# Minibinder design against 2-polyprenyl-3-methyl-5-hydroxy-6-metoxy-1,4-benzoquinol methylase

The target is 2-polyprenyl-3-methyl-5-hydroxy-6-metoxy-1,4-benzoquinol methylase from a Dehalococcoidia bacterium, possibly a single domain of it.

Target sequence: MQHNNSPTDPGYREFLSRLKNQMTPYLIPGQTGLDYGSGPGPTLSLMLESEGYRMEIFDPIFAKHKENLDKLYDFVVSTETVEHFTKPNEDFQLLHDLVRPGGLIGIMTSILYEGINFEDWYYRLDPTHMSFYRPRTMEFVADQWNLESSSPSENIYIFRKPVG

Starting binder: MVSREELVERLEKALEELEEENGGEVSGRIEITEDGQIVIRIRAGLKKGVKEFLEERLEALAKVDMSLEEKAQKVLNVIRMMRR

Computed backbone of the complex, before any changes:
């Protein structure tokens, strides 16, 4: 489903709030976060900043701030981004390395649940989508990078890096 | 309206459950100061990394303009998130 990525678009803000609202109960204002794959807006980071979080952004097209990939964050949010990963092992390794011990990675992407007809699935039909994720795929990511995972809502996964 | 004593009890119960999962023996105590800050005073059962993580969150909450009930809920959420 296409969204108007404008920071003022109410529909897009509501869509992004689905991830934000699953993350913020576990976050404390003043903490630092990275919006990975922030897009042309960046809408989610602005919403989080309005709630008191210190946000940085990175997007390989719209916000190529590579210096923001050399920091550690209390949390990372990534919406509608992981489906564009062309080197998933390297890309997830980067996400893992960006978060402090005990920190969170929140991912929102359309998940291919059992019962969905892949050939008719609108997410597959977008030519920019290079990777598709099933619940089992997300469990593999959690196992591969030693993360605790949960899916508190449809199309949302939250990973936690162990404290140590 | 939830009393301070009830908030302390909820937080201490959650902390005890976390300590049990981590093999702890003596649980920390939760205190709410006169100015409404949440403090963990004795935490002999928590792993060092867990202790430091919780202390950092409590320090961050001390700087936030938030009601005591909201702060207690945040601490509860964080403690429960660290459980499996």
């Amino acid at each position: 489903m296409q969204h108007n990525n404008s920071p003022t678009d109410p529909g897009y803000r509501e869509f992004l709030s689905r991830l934000k609202n699953q993350m913020t109960p576990y976050l404390i204002p003043g903490q630092t976060g990275l919006d990975y794959g922030s897009g042309p807006g960046p809408t989610l980071s602005l919403m989080l900043e309005s709630e008191g979080y210190r946000m940085e952004i990175f997007d390989p097209i719209f916000a190529k701030h590579k210096e923001n990939l050399d920091k550690l964050y209390d949390f990372v949010v990534s919406t509608e981004t992981v489906e564009h990963f062309t080197k998933p092992n390297e890309d997830f390794q980067l996400l893992h390395d960006l978060v402090r011990p005990g920190g969170l990675i929140g991912i929102m992407t359309s998940i291919l649940y059992e019962g969905i007809n892949f050939e008719d699935w609108y997410y597959r039909l977008d030519p920019t989508h290079m990777s598709f994720y099933r619940p089992r795929t997300m469990e593999f990511v959690a196992d591969q990078w030693n993360l605790e995972s949960s899916s508190p809502s449809e199309n949302i996964y939250i990973f936690r890096k162990p404290v140590g | 309206m939830v009393s301070r004593e009830e908030l302390v009890e909820r937080l201490e119960k959650a902390l005890e459950e976390l300590e049990e999962e981590n093999g702890g023996e003596v649980s920390g105590r939760i205190e709410i100061t006169e100015d409404g800050q949440i403090v963990i005073r004795i935490r002999a059962g928590l792993k060092k990394g867990v202790k430091e993580f919780l202390e950092e969150r409590l320090e961050a909450l001390a700087k936030v303009d938030m009601s005591l009930e909201e702060k207690a809920q945040k601490v509860l959420n964080v403690i429960r998130m660290m459980r499996r």

All structures here are generated by a model, and all binding effects are predicted from them rather than measured.

## Candidate 1: K47S/F53L

K47S/F53L leaves predicted binding essentially unchanged, and the starting design remains the running best. In binder helix 2, F53 rests against target G102 and V163, whereas the smaller leucine only grazes them and P101. The loop replacement K47S gives up a marginal contact with target G164.

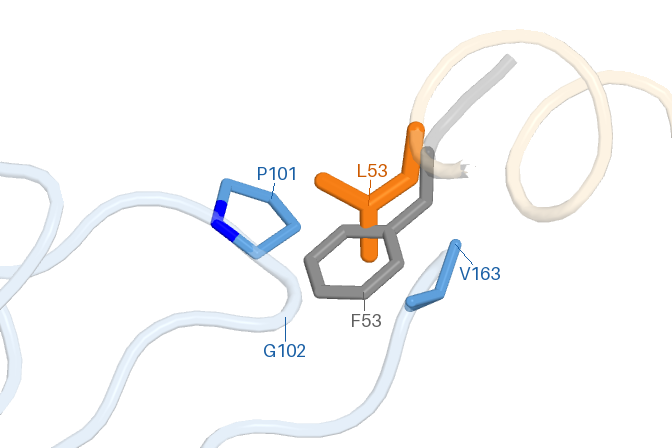
F53L near target P101, G102 and V163, with the old side chain gray, the new one orange and target residues blue. These views use one predicted model apiece and draw its polar contacts as dashes; the discussion ignores those that don't recur across predictions.

## Candidate 2: E56I

With E56I, the modelled interface deteriorates sharply, and the replacement is dropped. Binder E56, in helix 2, forms a salt bridge with target R100, though it also lies near the like-charged D74. Isoleucine cannot make that bridge, which may explain the result, but the candidate has no reliable pose to inspect.

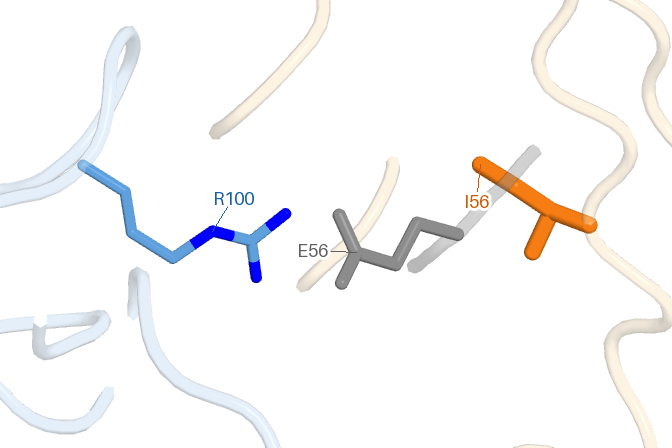
E56I laid onto the earlier pose, beside target R100.

## Candidate 3: G49A/F53Y

G49A/F53Y is predicted to bind more weakly and is set aside. Tyrosine keeps the ring against target G102 and V163 and adds a hydrogen bond to the G102 backbone. A49, also in binder helix 2, skims V163 just as glycine does. These contacts do not explain the decline.

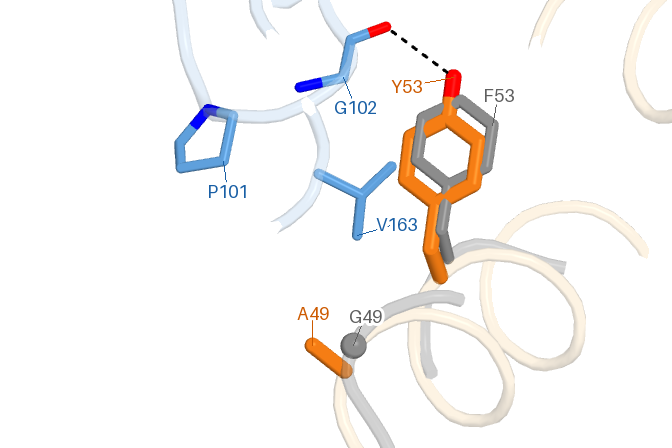
F53Y and G49A with target P101, G102 and V163.

## Candidate 4: E16R/G49E

The modelled interface improves with E16R/G49E, which becomes the running best. Binder position 16, in helix 1, has no lasting target contact before or after, and position 49 still only brushes target V163. Glutamate favors a helix more than glycine does, but so does the alanine just tried, and the cause remains unclear.

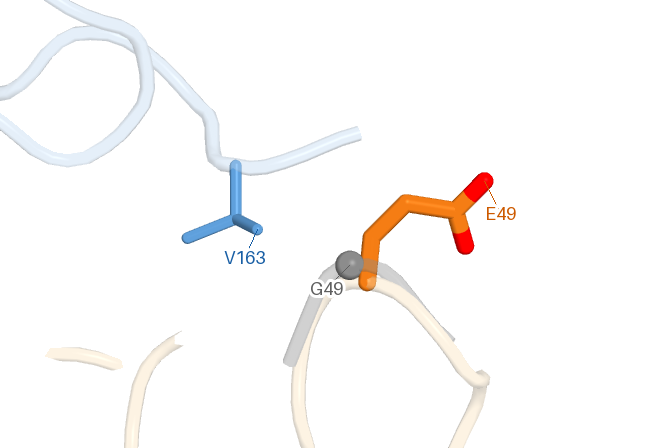
G49E beside target V163.

## Candidate 5: A60Q

A60Q is predicted to bind more tightly and is carried forward. In binder helix 2, alanine contacts only target I28. Glutamine keeps that contact and reaches target Q31, lying against it and forming a hydrogen bond. The added reach and polar tip probably account for the gain.

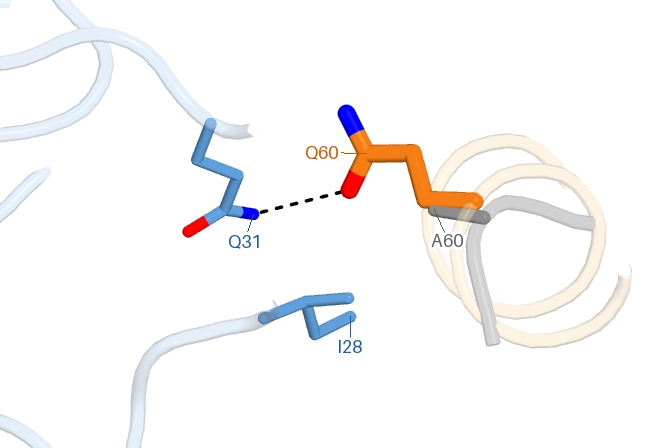
A60Q with target I28 and Q31.

## Candidate 6: Q60E/L61F

Predicted binding is far weaker with Q60E/L61F, so the A60Q design stays the running best. The pair adds a charge at the contact with target Q31 and enlarges the helix 2 side chain that leans on target I28. No dependable pose emerges, and the two effects cannot be separated here.

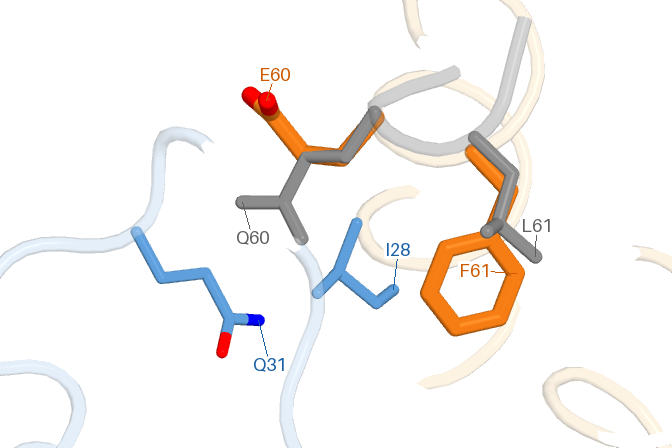
Q60E and L61F laid onto the earlier pose, near target I28 and Q31.

## Candidate 7: K48P/R57I/Q60E

K48P/R57I/Q60E makes the modelled interface deteriorate greatly and is discarded. Binder I57 still touches target I28 but loses arginine's salt bridge to target D74. E60 keeps the hydrogen bond to Q31 and pairs with target R100, yet sits near the negative D74. Removing a positive charge and adding a negative one there may be costly. Position 48 stays off the target, though proline could disturb helix 2.

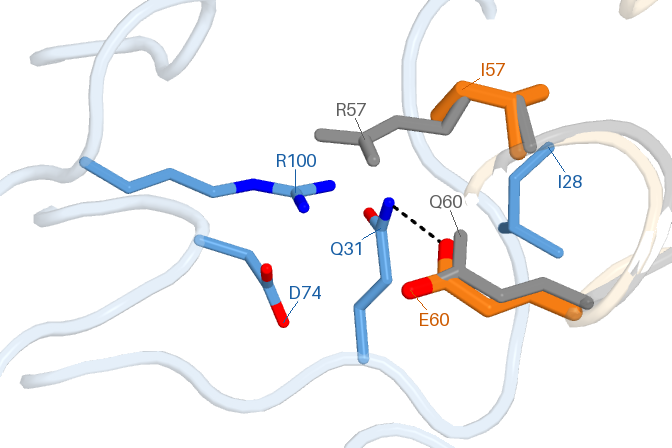
Q60E and R57I with target I28, Q31, D74 and R100.

## Candidate 8: L61F

On its own, L61F is predicted to bind much more weakly, and it is not kept. Phenylalanine contacts target I28 as leucine does, but binder K74 no longer rests against target L27. The larger, rigid ring may shift how the neighboring helix 3 sits.

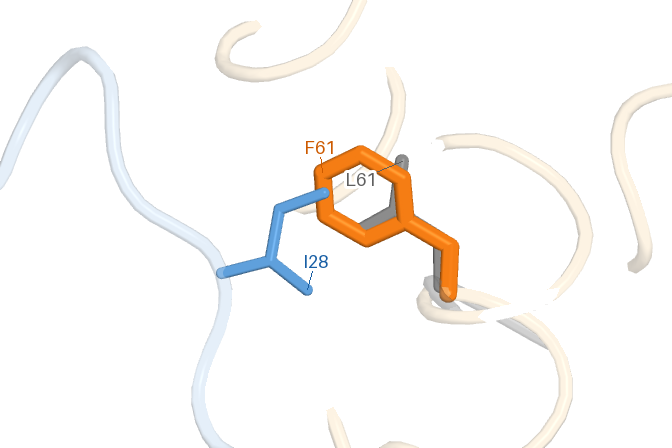
L61F beside target I28.

## Candidate 9: E56R/R57I

The modelled interface deteriorates with E56R/R57I, leaving the running best in place. Binder R56 takes over the salt bridge to target D74 that I57 cannot make. However, it also lies against target R100, replacing the attraction of E56 with a like-charge pairing, a plausible cost. I57 retains the contact with target I28.

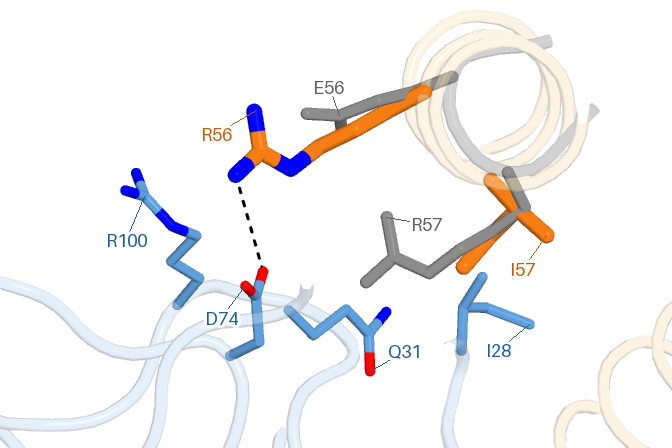
R57I and E56R with target I28, Q31, D74 and R100.

## Candidate 10: K51R/Q60E/L61F

K51R/Q60E/L61F is predicted to bind far more weakly and is dropped. Binder K51, in helix 2, has no regular target partner, while Q60 and L61 both meet target I28. The new pose is too uncertain to interpret, but L61F alone already produces a large predicted loss.

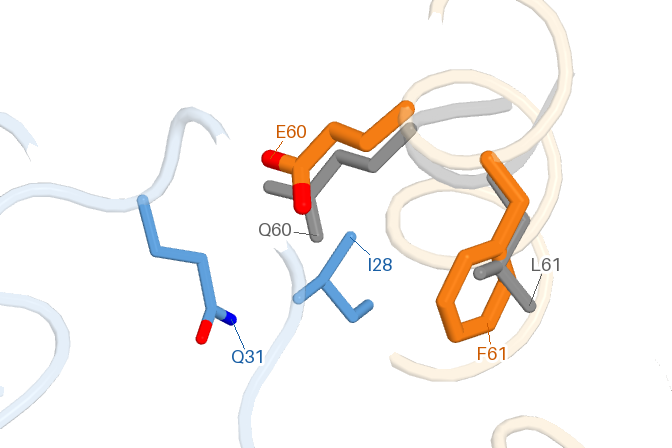
Q60E and L61F with target I28 and Q31.

## Candidate 11: R57I/Q60E/R80E

For R57I/Q60E/R80E, the modelled interface deteriorates severely, and nothing is carried forward. Binder E60 again pairs with target R100 and approaches D74, which has lost its bridge to R57. Position 80 makes no stable target contact, but elsewhere in helix 3, K74 loses its packing against target L27 and M81 its backbone hydrogen bond to target R160. The large decline recurs without proline, casting suspicion on the shared R57I/Q60E pair.

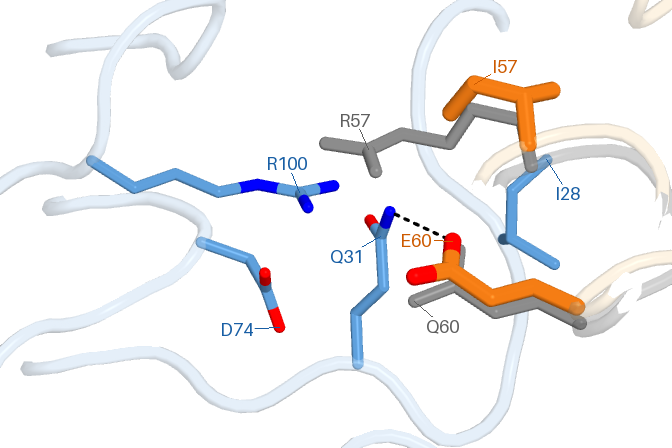
Q60E and R57I among target I28, Q31, D74 and R100.

## Candidate 12: R41K/L61F

Much weaker binding is predicted for R41K/L61F, which is set aside. Position 41, on binder strand 2, stays clear of the target. F61 touches target I28, and binder K74 loses its packing against target L27. This mirrors L61F alone, so the ring is the likely cause.

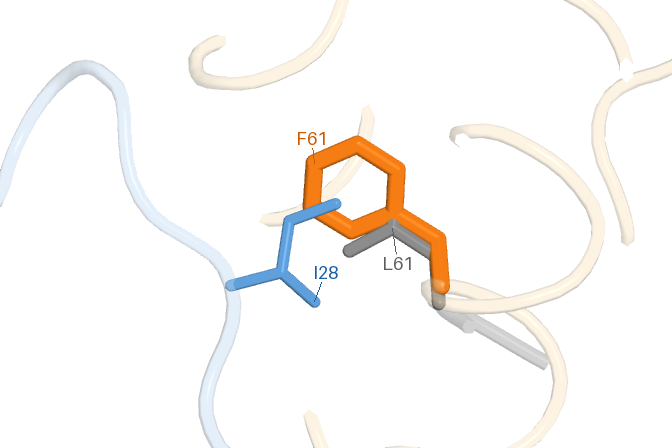
L61F next to target I28.

## Candidate 13: M82R/R84F

M82R/R84F is predicted to bind more weakly and is not adopted. In binder helix 3, position 82 trades packing against target V163 for a backbone hydrogen bond to target R160. The terminal R84 forms a salt bridge with target E148, whereas phenylalanine only brushes E148, S149 and R160. Losing either the charge pair or the hydrophobic contact could contribute.

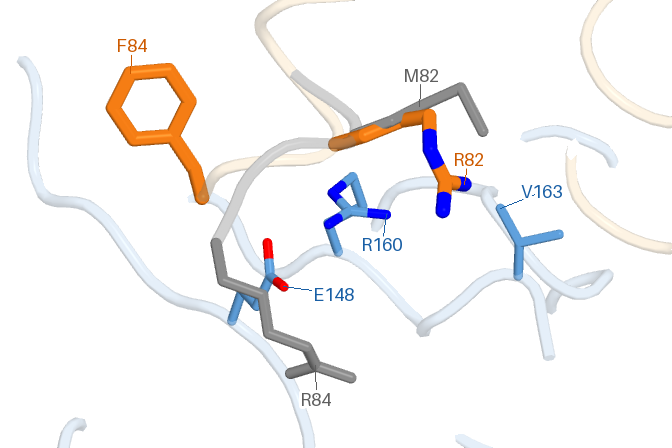
R84F and M82R with target E148, R160 and V163, the old binder laid onto the new pose.

## Candidate 14: Q60E/V75L/V78I

With Q60E/V75L/V78I, the modelled interface improves, giving a new running best. In binder helix 3, V78 hardly reaches target Y26, while the longer isoleucine settles against both Y26 and I28. Position 75 remains off the target. E60 preserves glutamine's contacts with I28 and Q31, including the hydrogen bond, despite the nearby target D74.

The extra hydrophobic packing is a plausible source of the gain, though no replacement is isolated. Glutamate at 60 appears tolerable in this setting, where R57 and L61 are both intact.

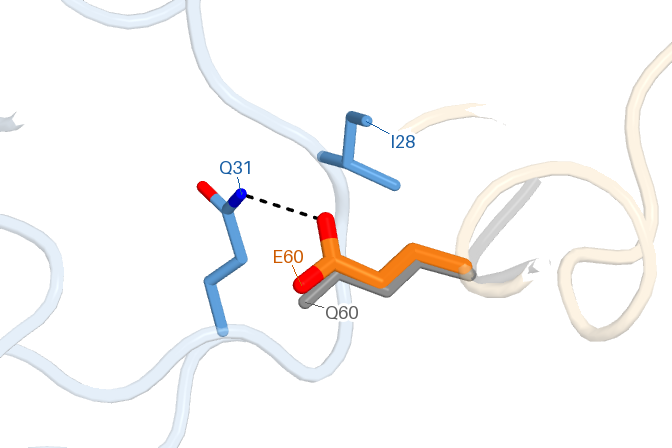
Q60E with target I28 and Q31.

## Candidate 15: E60D/L61M

Predicted binding weakens with E60D/L61M, so the running best stands. Both binder positions still touch target I28, but the shorter aspartate loses the packing and hydrogen bond with target Q31. Binder I78 also loses I28, and M82 exchanges its backbone hydrogen bond to target R160 for contact with V163. Reduced reach at 60 may matter, although methionine could share responsibility.

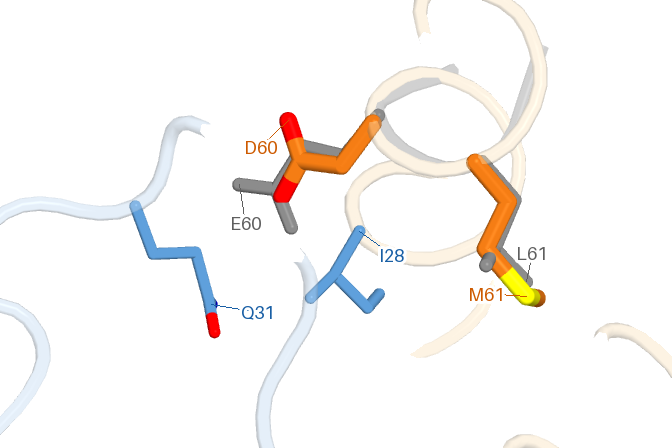
E60D and L61M with target I28 and Q31.

## Candidate 16: F53L/R57Q/V64I

The modelled interface deteriorates drastically with F53L/R57Q/V64I, and the candidate is discarded. In the running best, binder F53 covers target G102 and V163, R57 lies along I28, and the loop residue V64 meets P29. The candidate yields no trustworthy pose. Since F53L is tolerated alongside K47S, the other replacements or the combination seem likelier causes.

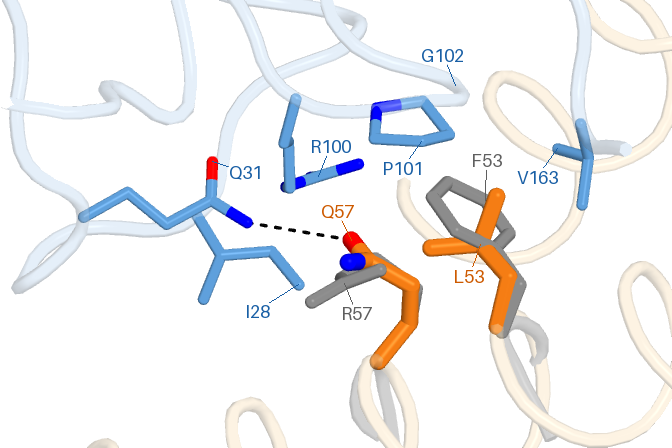
F53L and R57Q with target I28, Q31, R100, P101, G102 and V163.

## Candidate 17: L61F

On the updated running best, L61F is predicted to bind more weakly and is dropped. The ring contacts target I28 as leucine does, while binder M82 loses its backbone hydrogen bond to target R160. This loss, like the earlier one at K74, suggests that the ring affects the seating of helix 3.

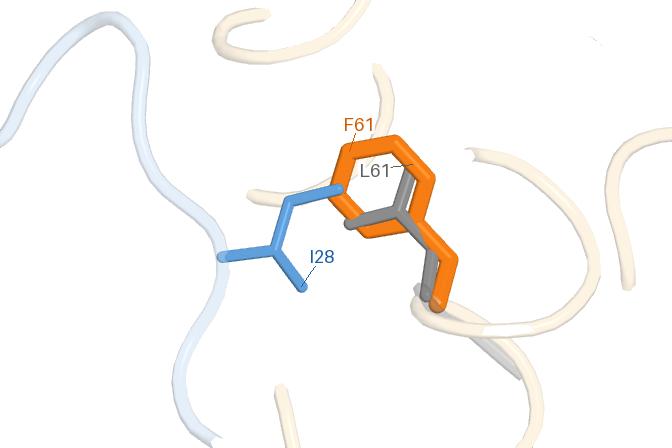
L61F against target I28.

## The final design

Candidate 14 is the best overall. It differs from the start by E16R/G49E/A60E/V75L/V78I and is predicted to bind far more tightly, with a confidently modelled interface.

Final binder: MVSREELVERLEKALRELEEENGGEVSGRIEITEDGQIVIRIRAGLKKEVKEFLEERLEELAKVDMSLEEKAQKLLNIIRMMRR

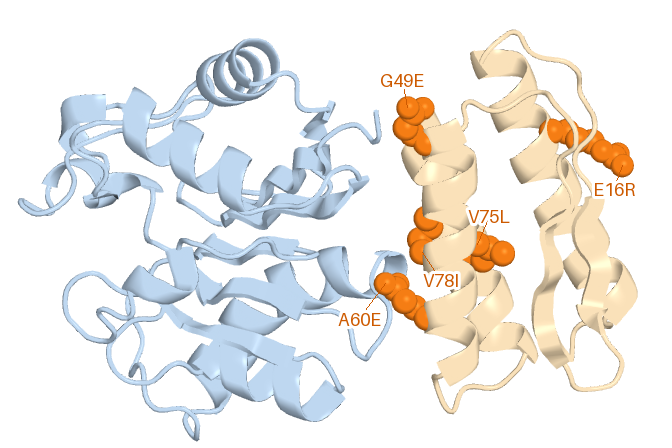
The whole final complex, with the target pale blue, the binder pale orange and side chains that differ from the start as orange spheres.

## What the predictions favor

The predictions favor hydrophobic coverage of target Y26, I28 and P29. Binder R57, E60, L61 and I78 surround I28, while V64 and M66 cover P29. I78 and M81 meet Y26, and M81 extends to L104 and R160. At 53, phenylalanine covers target G102 and V163, and leucine can be tolerated.

Polar groups complete the site. Binder K74 hydrogen-bonds to the backbone of target T24 and L27, and N77 to that of P25, though neither is varied here. The backbone of M82 bonds to target R160. Position 60 suits a side chain long enough to hydrogen-bond to target Q31: glutamine, or glutamate in the final combination.

The clearest replacements to avoid are phenylalanine at 61 and isoleucine at 56, each unfavorable on its own. Evidence from combinations also favors keeping R57 near target D74, retaining M82 and R84, and avoiding aspartate at 60.